Designing a minibinder for a DUF1064 domain-containing protein

The starting design is a 94-residue minibinder with four helices, modelled against a DUF1064 domain-containing protein from Bacteroidota.

Target: MTYNKKYFSNKRTNKFNAKKTEYNGRYYDSILEANYAEQLDWRIKAGEIKEVIPQYKISIDVDSVHIANYYMDFKVILSDGTIEMHEVKGMETPLWRMKWRLSIALNPDWKFVLIK

Starting design: MKKKKIQKLLKEILEIMGDEIERADDVPDEDKREFLADFDALWKKAESGNYSAKSVIKRIKIVFKKLAIFEGVPGDDDDFEDLEDLIKEVYGKQ

In silico complex, binder last:
Amino acid sequence: MTYNKKYFSNKRTNKFNAKKTEYNGRYYDSILEANYAEQLDWRIKAGEIKEVIPQYKISIDVDSVHIANYYMDFKVILSDGTIEMHEVKGMETPLWRMKWRLSIALNPDWKFVLIK
Amino acid sequence: MKKKKIQKLLKEILEIMGDEIERADDVPDEDKREFLADFDALWKKAESGNYSAKSVIKRIKIVFKKLAIFEGVPGDDDDFEDLEDLIKEVYGKQ
């Protein structure tokens, strides 16, 4: 039973040089994400949004078997109860696209919004 | 009802994964062929109705872990299950 050694020899890309942006006591991965958090705060003040949960963990499960986690930039609960998942997307990868599309397929009652 | 929903969902998941692997620019051709062959085998099991849903879903999980390693995204999928152990569990007991 031989596994392919490439699965254990991959080196991390240098993600630790990514610029963090602070907004309202919270650090975000990019200026775009921080600016979007500010926009969401204004919509809360305007009464359109009831709650925003940053870095919301979506568990991708099928028939009680866990496949993967997807950390959504923002879970947005509108005042009428509508649940929206908002992603401020920088880089698209095959893994991310699979997680994104699977999350949509598994959660038909949620609305998914991609912010470019 | 529940069975039909799971069956439909598994076919949709496999289709999505195949599409994304086939068009991936950053996956070597040899690895694409390996992933796509795994998807074909899973698709045939799903169509036949002769399958364990958990076994099919665990094979899908193995693909996700392999991709995460290729992309260098450790920790994003906070799943401590060892890939080597999972492969042995799913394929070594065939």

Binder helices 1 and 3 cover a largely hydrophobic patch, formed by the target's strand residues Val62 and Ile67 and helical residues Leu95, Met98, Leu102 and Leu106. At its edge, binder Asp19 and Glu20 form salt bridges with target Arg101. All structures and binding effects here are computed, with none measured. Each design is compared with the reference, the best design so far.

1. What do L9Q, I21V and R23K do together in helix 1? Prediction: The modelled interface improves, and this design becomes the reference. Binder Gln9 keeps leucine's contact with target Leu106, while Val21 only grazes target Met98. Lys23 remains near target Arg101 but is clear of Arg97, which may ease charge repulsion. No single mutation can be credited.

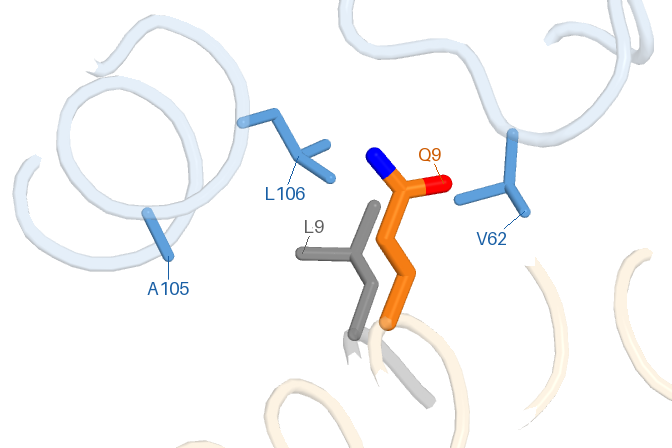
L9Q with target Val62, Ala105 and Leu106; close-ups show the old side chain in gray, the new in orange and target residues in blue. In every panel, a dashed line is a polar contact in that particular model; the discussion ignores those that don't recur across predictions.

2. How does the loop mutation D77L fare? Prediction: It is expected to impair binding. Neither side chain holds a steady target contact, so the cause is unclear, though the binder shifts and its Ile13 leaves target Leu106.

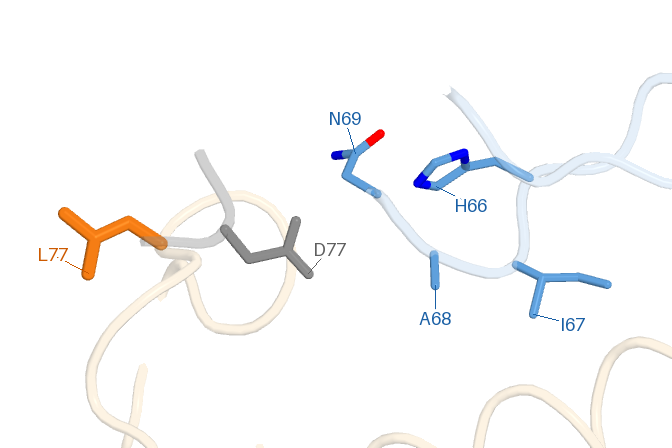
D77L with target His66, Ile67, Ala68 and Asn69.

3. What follows from Q9F in helix 1? Prediction: Computed affinity decreases. The ring reaches target Val62 and Ala105 as well as Leu106, but binder Leu10, Glu12 and Ile13 lose their contacts with those same residues. The added bulk may displace its neighbours.

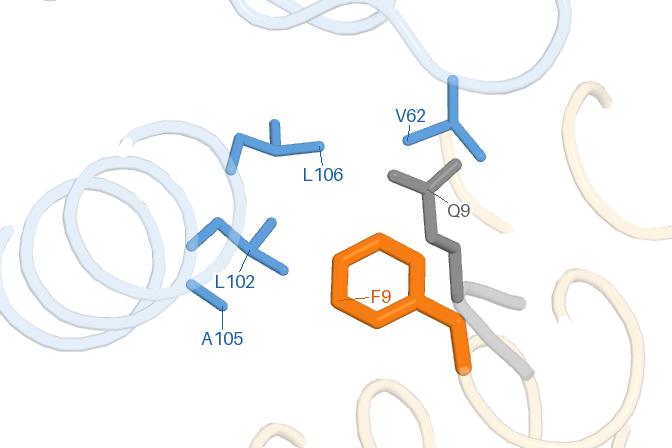
Q9F with target Val62, Leu102, Ala105 and Leu106.

4. What happens with F64Y in helix 3, plus E84K and Y91F in helix 4? Prediction: The modelled interface deteriorates sharply. Binder Tyr64 gains a hydrogen bond to target Lys99 but gives up phenylalanine's packing against Ile67, Met98 and Leu102. A hydroxyl may suit this greasy site poorly, though the other mutations could be responsible even without steady target contacts.

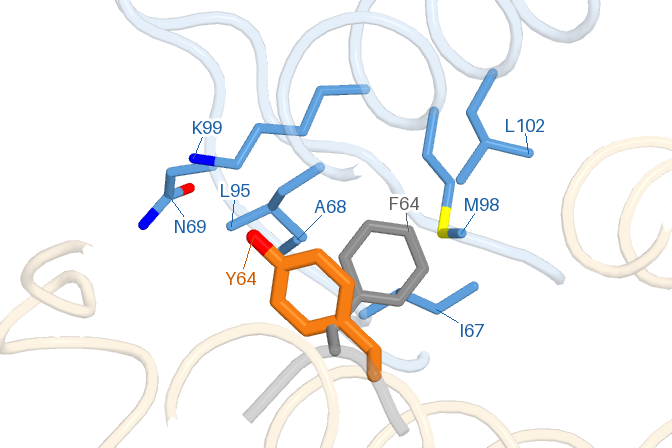
F64Y with target Ile67, Ala68, Asn69, Leu95, Met98, Lys99 and Leu102.

5. How does M17Q in helix 1 affect binding? Prediction: Predicted affinity is much lower. Binder Met17 lies against target Met98 and Leu102, whereas glutamine keeps only Met98 and the pose moves. A polar amide is probably a poor match for these nonpolar partners.

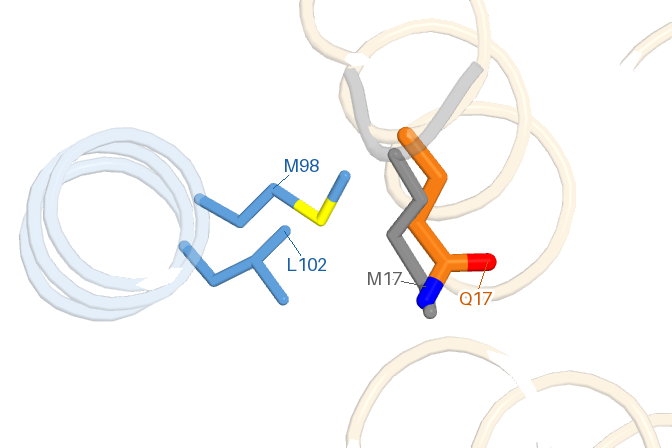
M17Q with target Met98 and Leu102.

6. What about Q9M in helix 1 with the loop mutations V73D and D77R? Prediction: Together they are predicted to diminish binding greatly. Binder Met9 adds a contact with target Val62, but Asp73 puts a charge against hydrophobic target Leu95, and Arg77 brushes target Arg12. Binder Asp78 also loses its salt bridge to target Lys57. Any of these could contribute.

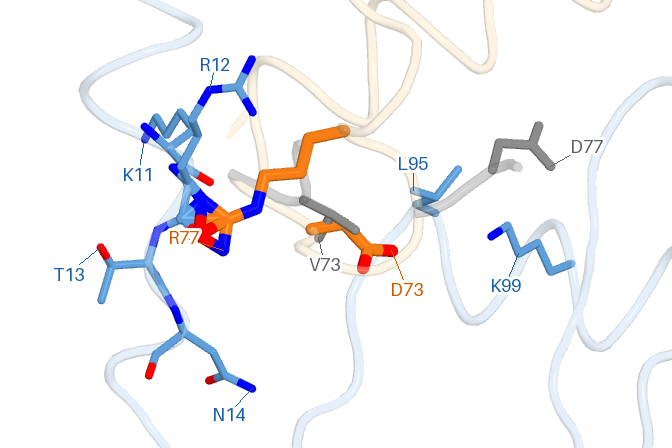
D77R and V73D near target Lys11, Arg12, Asn14, Leu95 and Lys99, with the old binder laid onto the new pose.

7. What comes of combining D26A, I60V and E84F? Prediction: Modelled affinity falls steeply. In the binder, loop residue 26 lets go of target Pro94, residue 60 in helix 3 no longer reaches target Ile67, and Phe84 finds no steady partner. The two shortened side chains may leave gaps, but their effects are not separated.

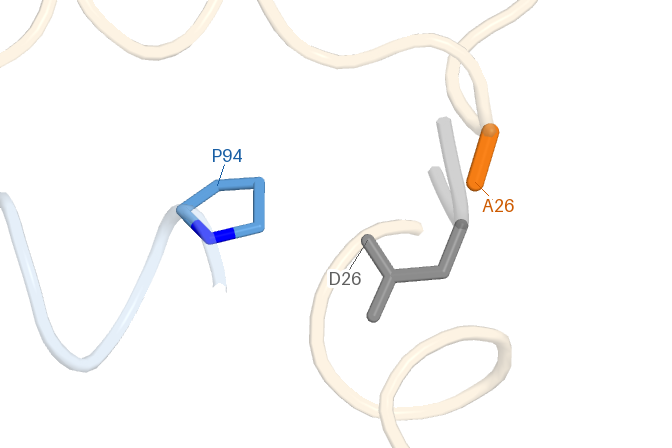
D26A with target Pro94.

8. What does Y91F in helix 4 do alone? Prediction: It is predicted to impair binding severely. Neither ring has a steady target contact, yet the pose shifts and binder Ile60 leaves target Ile67. The hydroxyl may support the binder's own structure. This mutation could also account for the loss in design 4.

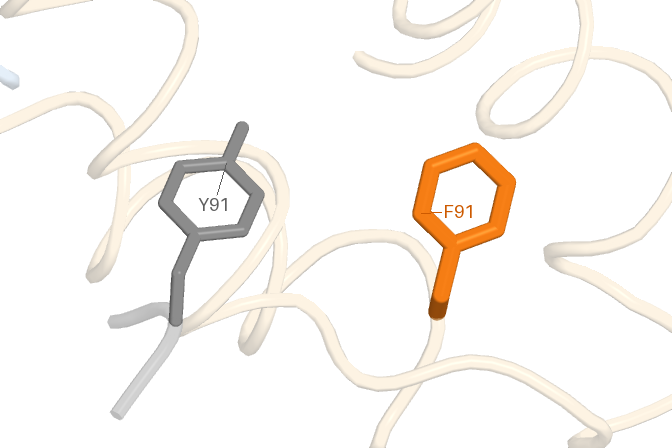
Y91F, with the old binder laid onto the new pose and no target residue close enough to draw.

9. How does K66I in helix 3 compare? Prediction: Predicted affinity is essentially unchanged, and the reference stays. Isoleucine settles against target Tyr7, where lysine has no steady contact, but this extra packing seems to count for little.

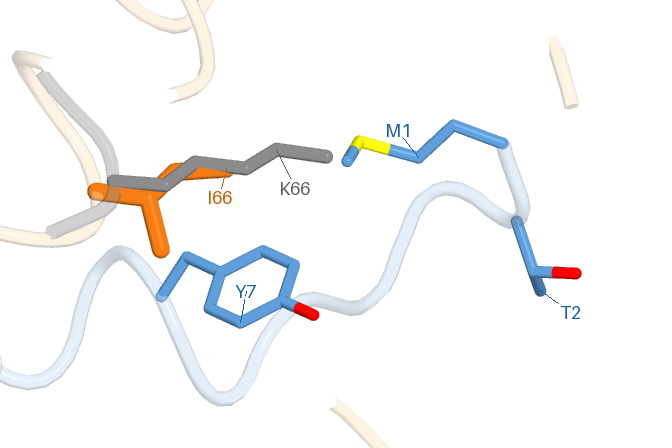
K66I with target Met1, Thr2 and Tyr7.

10. What results from E20D, E34A and F64M, in helices 1, 2 and 3? Prediction: The modelled interface deteriorates badly. The shorter binder Asp20 keeps a salt bridge to target Arg101 but loses the one to Arg97. Binder Met64 touches only target Leu95 and Lys99, covering much less than the ring does. Either loss may matter, while position 34 has no steady target contact before or after.

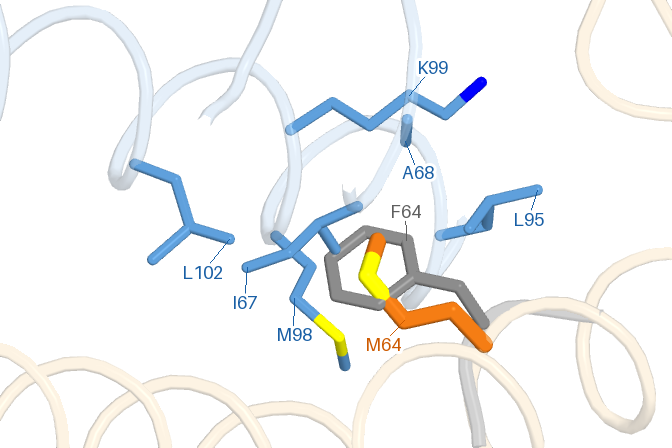
F64M with target Ile67, Ala68, Leu95, Met98, Lys99 and Leu102.

11. How do E20M, E71F and D76V fare together? Prediction: Computed affinity is far lower, with no reliable pose to inspect. In the reference, binder Glu20 pairs with target Arg97 and Arg101, binder Glu71 in helix 3 hydrogen-bonds to target Thr93 and the Leu95 backbone, and loop residue Asp76 grazes target Tyr71. Nonpolar replacements cannot supply those polar bonds, a plausible cause.

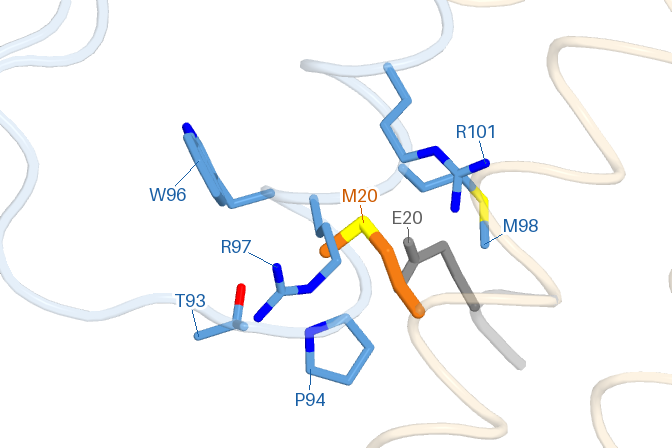
E20M near target Pro94, Arg97, Met98 and Arg101, with the variant laid onto the earlier design's pose.

12. What is the effect of K61R, F64W and I69D, all in helix 3? Prediction: Predicted affinity decreases sharply. Binder Arg61 keeps lysine's contact with target Ile67 and Asp69 meets target Phe8, but binder Trp64 and Ile60 both lose Ile67 as the pose shifts. The larger ring may fit poorly, although it is not tested alone.

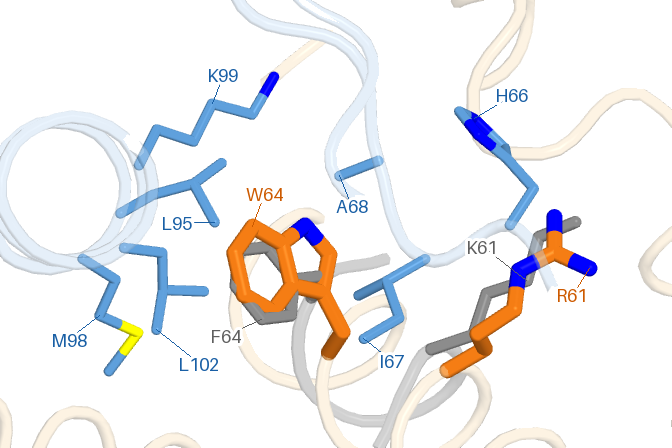
F64W and K61R near target Ile67, Leu95, Met98 and Leu102, with the old binder laid onto the new pose.

13. And K61L by itself? Prediction: It is expected to diminish binding greatly. Leucine still touches target Ile67, but the binder moves, its Ile60 losing Ile67 and its Ile13 losing target Leu106. The contacts at position 61 do not explain why.

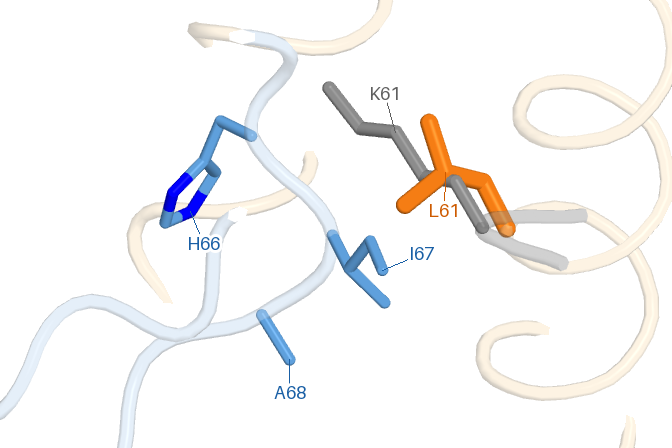
K61L with target His66, Ile67 and Ala68.

14. What does I16W do in helix 1? Prediction: Modelled affinity drops steeply, and the binder's placement becomes uncertain. Binder Ile16 fits against target Arg101 and Leu102, where there may be too little room for tryptophan.

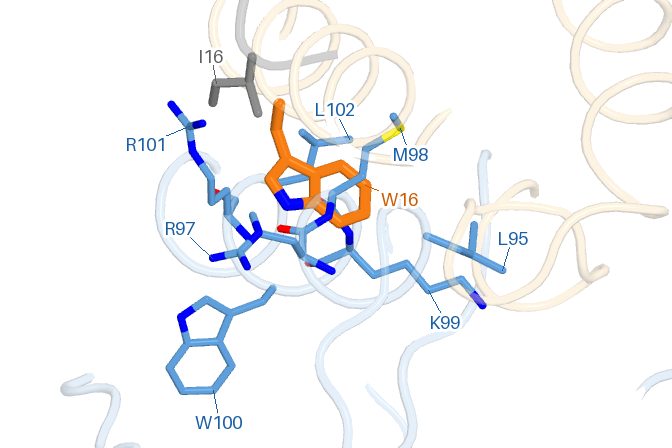
I16W near target Met98, Arg101 and Leu102, with the variant laid onto the earlier design's pose.

15. Where does K54Y in helix 3 lead? Prediction: The modelled interface is about as good as before, so the mutation is not kept. Tyrosine rests on target Val65, which lysine only skims, suggesting that this rim position tolerates a ring without needing one.

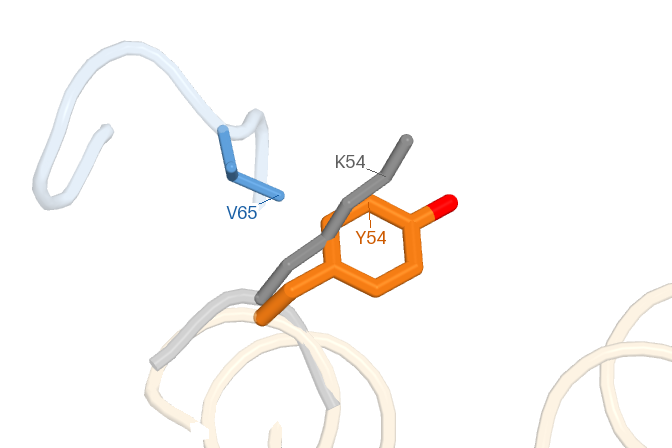
K54Y with target Val65, with the old binder laid onto the new pose.

16. How does the combination of Q9L, F64I and K66L perform? Prediction: Predicted affinity is far lower, and no dependable pose emerges. Leucine at binder position 9 is compatible with a pose in the starting design, and position 66 accepts isoleucine. Suspicion therefore falls on losing the broad packing of binder Phe64, though this is not isolated.

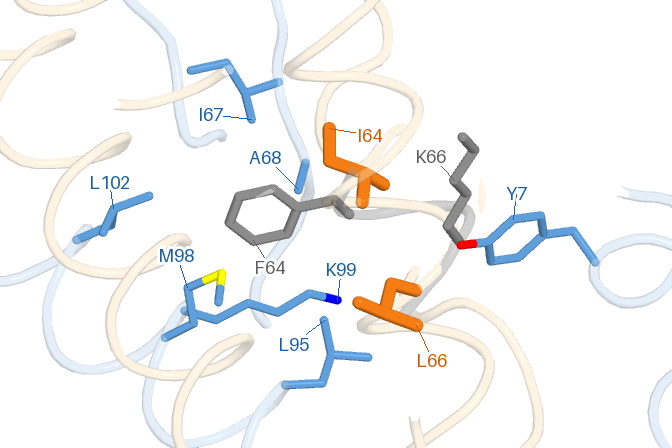
F64I and K66L near target Tyr7, Ile67, Leu95, Met98 and Leu102, with the variant laid onto the earlier design's pose.

17. What happens with I57W in helix 3, plus L83Y and E84R in helix 4? Prediction: The set is predicted to impair binding heavily. Binder Trp57 hydrogen-bonds to target Asp63 but loses Ile67, and helix 1 sheds contacts with target Val62, Ala105 and Leu106. The bulky ring may push the binder aside. Binder Tyr83 only grazes target Tyr3, and Arg84 has no steady contact.

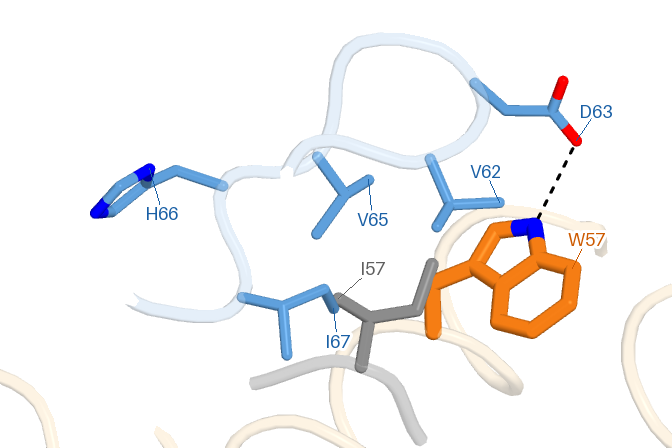
I57W with target Val62, Asp63, Val65, His66 and Ile67.

18. What does L67F in helix 3 bring? Prediction: It is predicted to boost binding and is carried forward. Leucine packs against target Met98, whereas phenylalanine also covers Pro94 and Leu95. This wider nonpolar contact apparently outweighs the losses, which include the hydrogen bond from binder Glu71 to target Thr93.

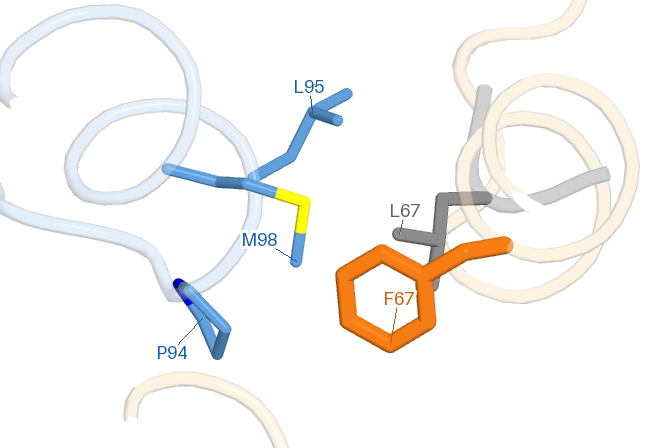
L67F with target Pro94, Leu95 and Met98.

Design 18 is the best overall. It carries L9Q, I21V, R23K and L67F, has a confidently modelled interface, and its predicted affinity is higher than the starting design's.

Final design: MKKKKIQKQLKEILEIMGDEVEKADDVPDEDKREFLADFDALWKKAESGNYSAKSVIKRIKIVFKKFAIFEGVPGDDDDFEDLEDLIKEVYGKQ

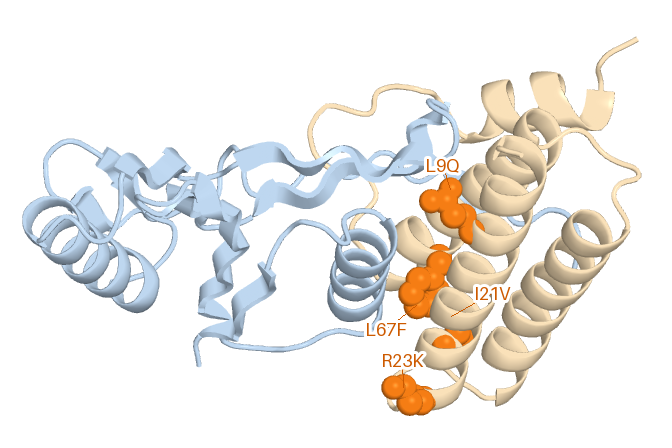
The final complex, with the target in pale blue, the binder in pale orange and side chains that differ from the start as orange spheres.

The predictions favor closely fitted nonpolar side chains over the target's hydrophobic patch. Single mutations support binder Phe67 against target Pro94, Leu95 and Met98, and binder Met17 and Ile16 against target Leu102. Combined mutations suggest, less firmly, keeping binder Phe64 at the centre, Ile57 on the target's strand residues, and acidic Glu20 beside target Arg97 and Arg101.

The predictions also favor retaining binder Lys61, Asp77 and Tyr91, for reasons the contacts leave unclear. They argue against large rings at binder positions 9 and 16 and a polar amide at 17, while extra packing at positions 54 and 66 brings no clear predicted gain.